Student: A tyrosine sits on a strand in the middle of this site, on a type II toxin-antitoxin system RelE family toxin from Candidatus Nanohaloarchaeota archaeon SVXNc. How does the antibody Fv meet it?

The target is: MEIVVEPGAKQDLKEIEGPVRQTIGKAIENLAEDPLPENSYVIYLPDNTEIQVLKLQEEDRNSKLNHRVTYDIVENDHVRVYGVFSRQSGYQNIKQNTAKRVE

The starting design is: VH: QVQLQQSGAEVKKPGESLKISCKGSGYDFTLFHIGWVRQMPGKGLEWMGIILISKSYTRYSPSFQGQVTISADKSISTAYMQWSSLKASDTAMYYCARVVRIEVEGDPDGFGFSFDIWGQGTMVTVSS VL: DIQMTQSPSTLSASVGDRVTITCRASQSNSNFVAWYQQKPGKAPKLLIYQNTNLQSGVPSRFSGSESGTEFTLTISSLQPDDFATYYCQQSRSSITTFGQGTKLEIK

Predicted complex (target, then binder):
Amino acid sequence: MEIVVEPGAKQDLKEIEGPVRQTIGKAIENLAEDPLPENSYVIYLPDNTEIQVLKLQEEDRNSKLNHRVTYDIVENDHVRVYGVFSRQSGYQNIKQNTAKRVE
Amino acid sequence: QVQLQQSGAEVKKPGESLKISCKGSGYDFTLFHIGWVRQMPGKGLEWMGIILISKSYTRYSPSFQGQVTISADKSISTAYMQWSSLKASDTAMYYCARVVRIEVEGDPDGFGFSFDIWGQGTMVTVSS
Amino acid sequence: DIQMTQSPSTLSASVGDRVTITCRASQSNSNFVAWYQQKPGKAPKLLIYQNTNLQSGVPSRFSGSESGTEFTLTISSLQPDDFATYYCQQSRSSITTFGQGTKLEIK
Repeated sequence: MEIVVEPGAKQDLKEIEGPVRQTIGKAIENLAEDPLPENSYVIYLPDNTEIQVLKLQEEDRNSKLNHRVTYDIVENDHVRVYGVFSRQSGYQNIKQNTAKRVE
Repeated sequence: QVQLQQSGAEVKKPGESLKISCKGSGYDFTLFHIGWVRQMPGKGLEWMGIILISKSYTRYSPSFQGQVTISADKSISTAYMQWSSLKASDTAMYYCARVVRIEVEGDPDGFGFSFDIWGQGTMVTVSS
Repeated sequence: DIQMTQSPSTLSASVGDRVTITCRASQSNSNFVAWYQQKPGKAPKLLIYQNTNLQSGVPSRFSGSESGTEFTLTISSLQPDDFATYYCQQSRSSITTFGQGTKLEIK
């Protein structure tokens, strides 16, 4: 599948430290081969739109990787990435910002 | 009344093709996923795959990848399972079931799912 | 791949007994278990979802619990209608697997 990264998600990535950004970027690229990896799940936006979430997290307490990538699978054609958020920003923030970008 | 109605029993010969159906009624078909489950005679339940109706995307169990095709027609609220060439070992009961996900308050990470509504099953018999 | 080991494979019990059926996940990352009842010639019926939640219309004598990688279905007072095969199901994201099943025989 092709990967389409929305402008908001590109901006999110720019604000992440280089090593962590590279790890997230690789994980996003891998969605082209498998858009439903084991570390993915779904959320529902206020209008009931189903959105995929990629959970990126390491158990190491010193790791800065604890992020969520919000994306959609578009008609078995491409993956559209809406945002990259720190999990510490909160679940409601992730849903609200994604909803604004899906419109 | 939420229900899944499956097509009738099939008796086939090895090498024949087959397409069985699962029609949803009483709910918005596109808001849910459909899973398929095989049960060979006298055996347990085996998950075959799940179709994300709104995305037109199917995830197969590794054991069934390349063995069957799972598809749907949203316009008639129907999911399908299809074989291009049946084998005697395909003799089984085939269930479709509606996937339900439950959001957990506070931290939604790692959602699971369950099958809340099941079709009545389609018995497929493949014999010479 | 998710693996579930369900035990026992067959269980004999009397009406009124407390019965426990166990599933053990092969990996510590298991989060969600459901339990199903299947009677001969019928489709499975959901009893418990998300480890402990009772499905609507299911008698309150059924309950689910979890501890680590171990998940249990309990019938507090076995009734004649409870004669069936029981399956656990573990799911994560878009993949799932079933336990091998437990045939509950009432004696």

Tutor: That is target Tyr41, which lies against CDR-H3. Every structure and binding effect here comes from computation, not measurement. Binder residues carry VH or VL, all others are the target's, and numbering runs sequentially along each chain.

Student: VH Phe111 rests on Tyr41 and Val42. What does VH F111H do?

Tutor: It is predicted to boost binding and enters the working design. Histidine keeps Tyr41 and releases Val42, while VH Asp107 gains a hydrogen bond to Tyr41. The smaller, polar ring may leave its neighbors room to settle around the tyrosine.

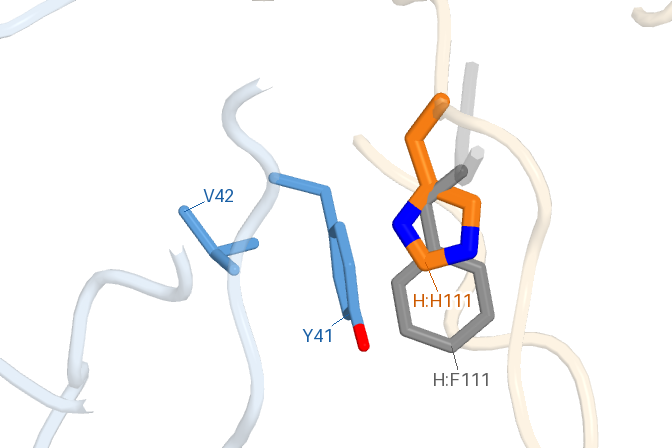
VH F111H beside target Tyr41 and Val42, with the old side chain gray, the new one orange and target residues blue. Throughout, dashed lines are the polar contacts of just the one model drawn; the description keeps to bonds found in a majority of the models.

Student: VH Leu31, in CDR-H1, only grazes Asn48. What about VH L31Y?

Tutor: Predicted binding is essentially unchanged, so leucine stays. Tyrosine merely brushes Asp47 and Asn48, apparently finding little surface to cover.

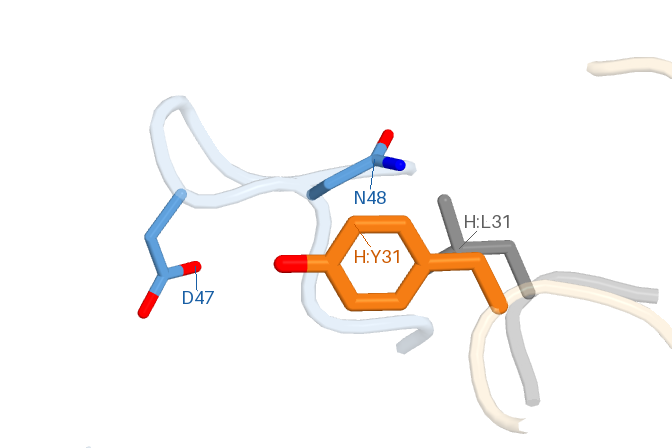
VH L31Y near target Asp47 and Asn48.

Student: One variant combines VH L52I, K55H and D107F with VL R92K. VH Leu52 touches Leu36, VH Lys55 pairs with Asp72, VH Asp107 pairs with Arg68 and Arg87, and VL Arg92 skims Glu38.

Tutor: That is a large predicted loss, and it is dropped. No reliable pose emerges. Removing salt bridges from both CDR-H2 and CDR-H3 is a plausible cause, but no edit can be singled out.

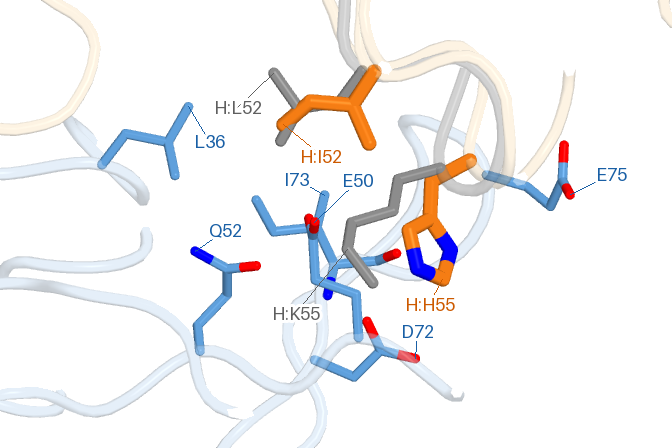
VH K55H and L52I, overlaid on the earlier pose, with target Leu36, Glu50, Asp72 and Ile73.

Student: In CDR-L3, VL Ser94 lies against Leu36. How does VL S94V fare?

Tutor: It is computed to be unfavorable, so serine stays. Valine still reaches only Leu36, and elsewhere VH Ser56 loses its hydrogen bond to Glu75. The branched side chain may disturb the fit without reaching new surface.

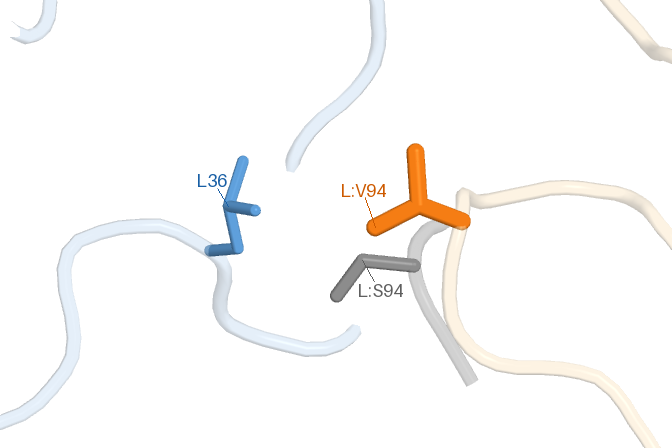
VL S94V beside target Leu36.

Student: VH Tyr57, in CDR-H2, covers Met1, Pro35, Leu36 and Ile73. What happens with VH Y57L?

Tutor: The variant is expected to be a much weaker binder and is set aside. Leucine keeps that patch except for Met1, and VH Lys55 loses its hold on Glu50. Leucine's shape may seat this loop less well, even though it is hydrophobic.

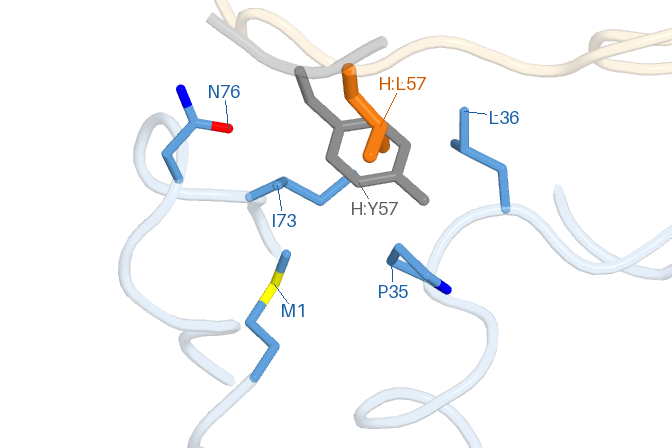
VH Y57L among target Met1, Pro35, Leu36 and Ile73.

Student: Back at VL Ser94 and its contact with Leu36, what does VL S94F do?

Tutor: The predicted effect is positive, and the edit is carried forward. The ring spans Leu36, Ser40, Tyr41 and Val42, and the pose shifts, bringing VH Leu31 onto Tyr44 and Asn48. Given the valine result, reach and a broad, flat face probably matter more than hydrophobicity alone.

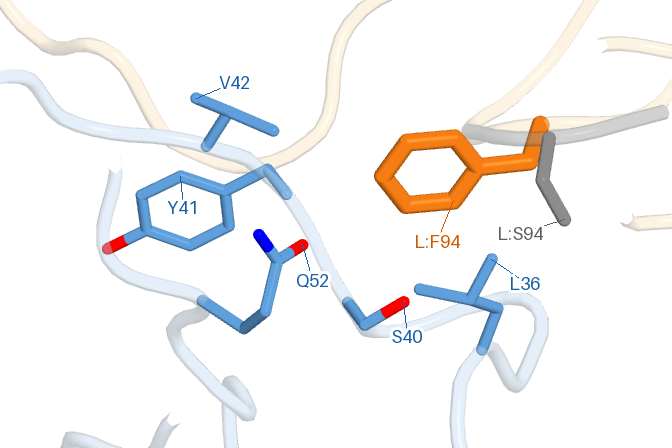
VL S94F with target Leu36, Ser40, Tyr41 and Val42.

Student: VH Phe32 makes only glancing contact with Tyr44. And VH F32L?

Tutor: It is computed to be about neutral and is not kept. Leucine touches Tyr44 just as lightly, which suggests that neither side chain contributes much.

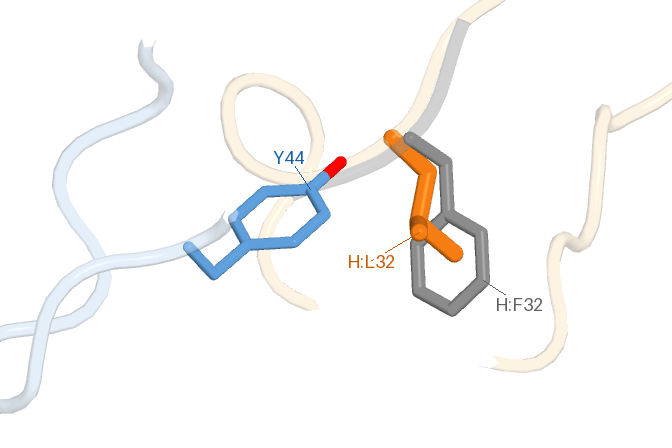
VH F32L near target Tyr44.

Student: Consider VH L31I, Y57L and G110A with VL S93F. VH Leu31 contacts Tyr44 and Asn48, VH Tyr57 covers the Leu36 patch, VH Gly110 grazes Tyr41, and VL Ser93 hydrogen-bonds to the backbone of Pro37 and Ser40.

Tutor: Together they are predicted to diminish binding sharply, so the working design stands. VH Ile31 hardly reaches the target, VH Leu57 loses Met1 and Asn76, and VH Ala110 has no lasting contact. VL Phe93 lies on Ser40 and Tyr41 without serine's hydrogen bonds. VH Y57L was unfavorable alone and may contribute here too.

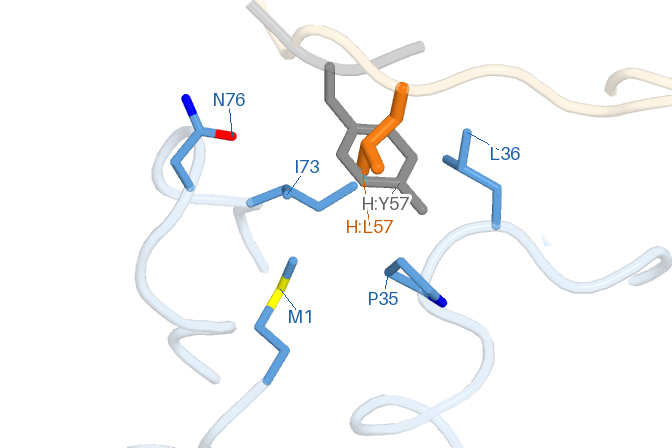
VH Y57L with target Met1, Pro35, Leu36, Ile73 and Asn76.

Student: What about VH L31E, Y57V, T58S and R101F? VH Leu31 and VH Tyr57 have those same contacts, while VH Thr58 and VH Arg101 have no consistent partner.

Tutor: This is a predicted gain, and all four edits join the working design. VH Phe101 settles on Val42, VH Val57 keeps Leu36 and Ile73, VH Ser58 brushes Leu36, and VH Glu31 loses contact. VH Ser56 also bonds to Glu75. New nonpolar packing on Val42 may offset the lost contacts, though no edit is isolated. Tyrosine at VH position 57 is evidently dispensable in this combination.

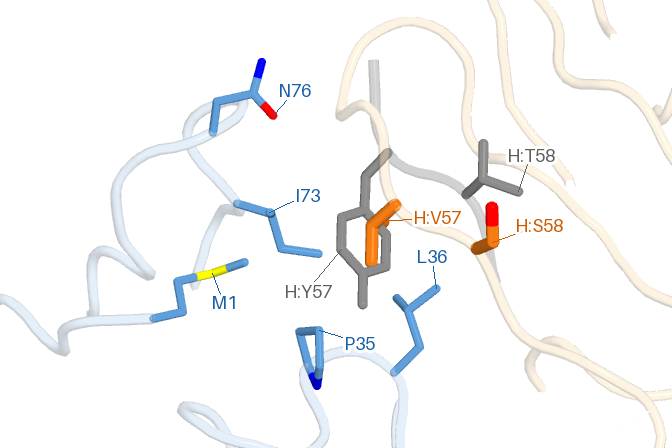
VH Y57V and T58S near target Met1, Pro35, Leu36 and Ile73.

Student: Another variant has VH L52I and V57N with VL R92Y and S93N. Both original VH residues touch Leu36. VL Arg92 now hydrogen-bonds to Tyr41 and the Glu38 backbone, and VL Ser93 to the backbone of Glu38 and Ser40.

Tutor: The predicted effect is strongly negative, and nothing is kept. The pose is too uncertain to read. A polar asparagine on the hydrophobic patch could be costly, as could disrupting the CDR-L3 hydrogen bonds.

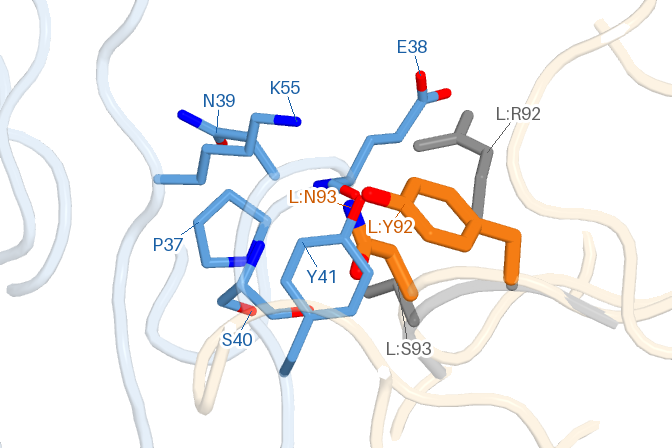
VL S93N and R92Y, overlaid on the earlier pose, with target Glu38, Ser40 and Tyr41.

Student: And VH S56L and F101W with VL R92D and S93R? VH Ser56 bonds to Glu75, VH Phe101 rests on Val42, and the VL pair holds Glu38, Ser40 and Tyr41.

Tutor: That variant is expected to be a far weaker binder and is discarded. VH Trp101 adds Tyr44, but the hydrogen bonds at the other edited positions disappear. VL Arg93 also sits near target Lys55. Lost bonds and repulsion between like charges may outweigh the extra packing.

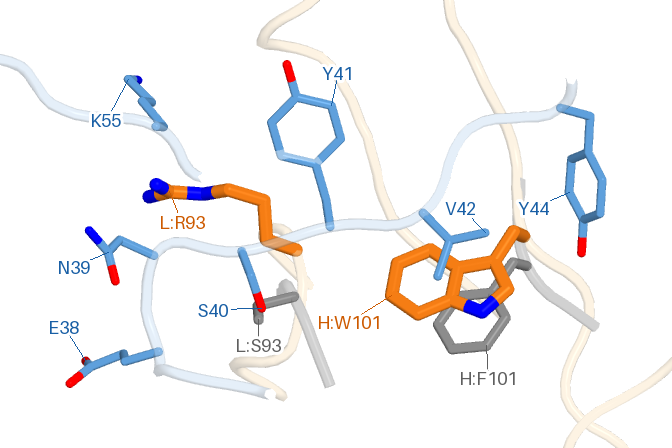
VL S93R and VH F101W with target Ser40, Tyr41, Val42, Tyr44 and Lys55.

Student: How about VH H33F, S56D and R59K with VL I95V? VH His33 bonds to Glu50, VH Ser56 to Glu75, and VH Arg59 to Asp34 and the Leu36 backbone. VL Ile95 has no stable contact.

Tutor: The set is computed to be highly unfavorable and is left behind. VH Lys59 preserves arginine's bonds, and VL Val95 remains unengaged. VH Phe33 touches Val42 and Glu50 without a hydrogen bond, and VH Asp56 leaves Glu75 for Asn76. Those glutamates probably prefer hydrogen-bond donors to a nonpolar ring or another acid.

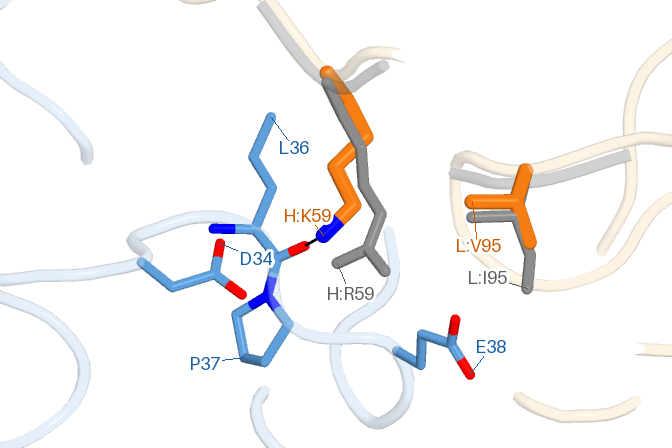
VH R59K and VL I95V near target Asp34, Leu36, Pro37 and Glu38.

Student: Take VH K55S and H111Y with VL S30N and F94Y. VH Lys55 holds Asp72, Ile73 and the Glu50 backbone, and VH His111 touches Tyr41. VL Ser30 has no regular partner, and VL Phe94 spans the patch from Leu36 to Val42.

Tutor: It brings a large predicted loss, so none is adopted. VH Ser55 retains only Ile73, VL Tyr94 loses Val42, and VL Asn30 stays unengaged. VH Tyr111 gains packing and a bond to Tyr91, but VH Glu103 leaves Tyr44. The missing Asp72 salt bridge is one plausible cause among several.

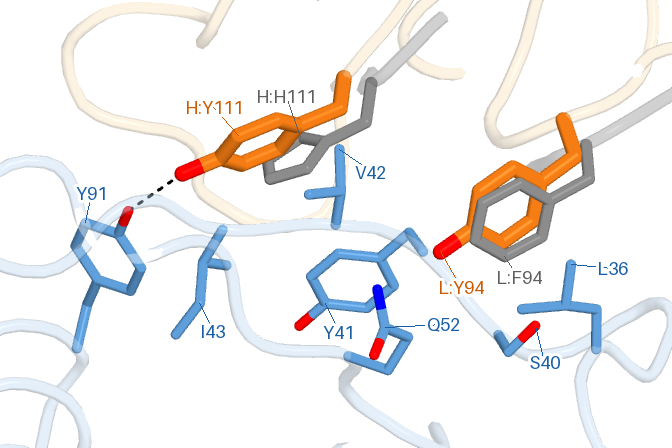
VL F94Y and VH H111Y with target Leu36, Tyr41, Val42, Ile43 and Tyr91.

Student: What does VH S56G do alone, given the serine's hydrogen bond to Glu75?

Tutor: Predicted binding holds about level, and serine stays. Glycine gives up Glu75 and only skims Asn76, so that bond appears expendable. Its loss alone probably doesn't explain the variants with leucine or aspartate here.

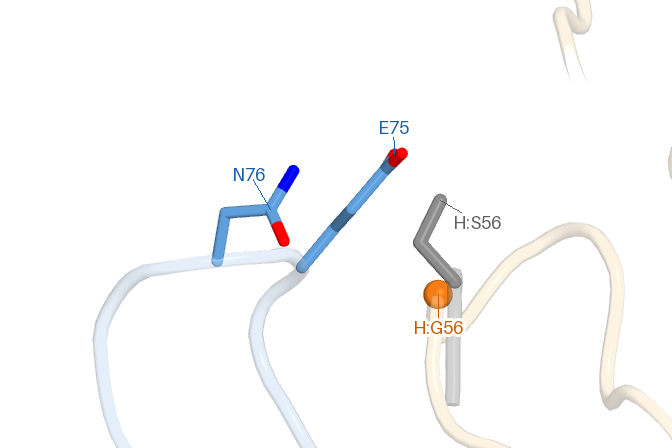
VH S56G beside target Glu75 and Asn76.

Student: What about restoring starting residues with VH S58T, F101R and H111F and VL F94S? VH Ser58 grazes Leu36, while the three rings cover Leu36, Ser40, Tyr41 and Val42 between them.

Tutor: That is predicted to diminish binding greatly, and the working design is retained. There is no trustworthy pose to inspect. The result suggests that the rings matter as a group, without ranking them.

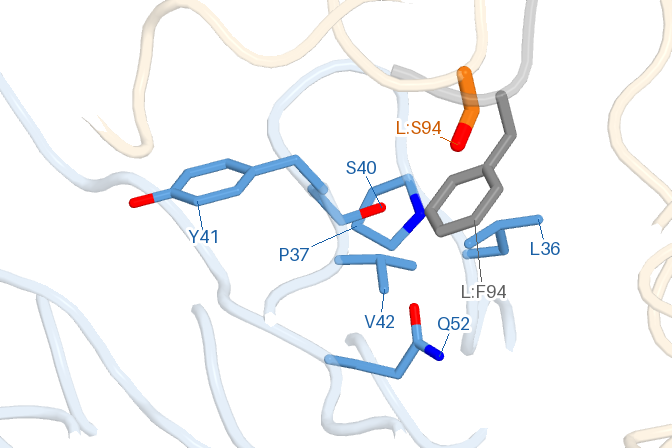
VL F94S with target Leu36, Ser40, Tyr41 and Val42.

Student: Which design comes out best overall?

Tutor: The one carrying VH L31E, Y57V, T58S, R101F and F111H with VL S94F. Its interface is modelled with confidence, and it is expected to be a much stronger binder than the start.

Its sequence is: VH: QVQLQQSGAEVKKPGESLKISCKGSGYDFTEFHIGWVRQMPGKGLEWMGIILISKSVSRYSPSFQGQVTISADKSISTAYMQWSSLKASDTAMYYCARVVFIEVEGDPDGHGFSFDIWGQGTMVTVSS VL: DIQMTQSPSTLSASVGDRVTITCRASQSNSNFVAWYQQKPGKAPKLLIYQNTNLQSGVPSRFSGSESGTEFTLTISSLQPDDFATYYCQQSRSFITTFGQGTKLEIK

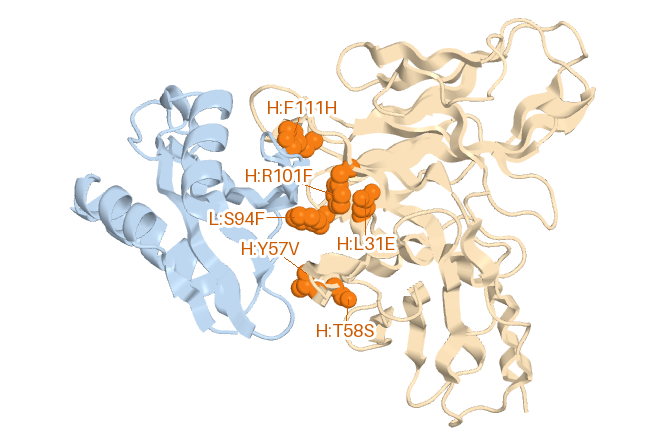
The final complex, with the target pale blue, the binder pale orange and side chains that differ from the start as orange spheres.

Student: So what does this target want from a binder?

Tutor: The predictions favor rings over Leu36, Tyr41 and Val42. Phenylalanine at VL 94 and histidine at VH 111 each have support from a single edit, while phenylalanine at VH 101 has support only in combination. VH Leu52 and VH Val57 add nonpolar cover on Leu36, with the valine also reaching Ile73.

Around that core they favor complementary charges: VH Lys55 and VH Arg59 against Asp72 and Asp34, and VH Glu103, VH Asp107 and VH Asp109 against the basic surface of target Lys55, Arg68, Arg87 and Lys95. They also favor keeping hydrogen-bonding side chains at VH 33, VL 92 and VL 93, although the case for these polar positions rests on modelled contacts and combined edits.

They disfavor valine at VL 94, leucine at VH 57, and combinations that strip salt bridges, trade hydrogen bonds for bulk or bring like charges together.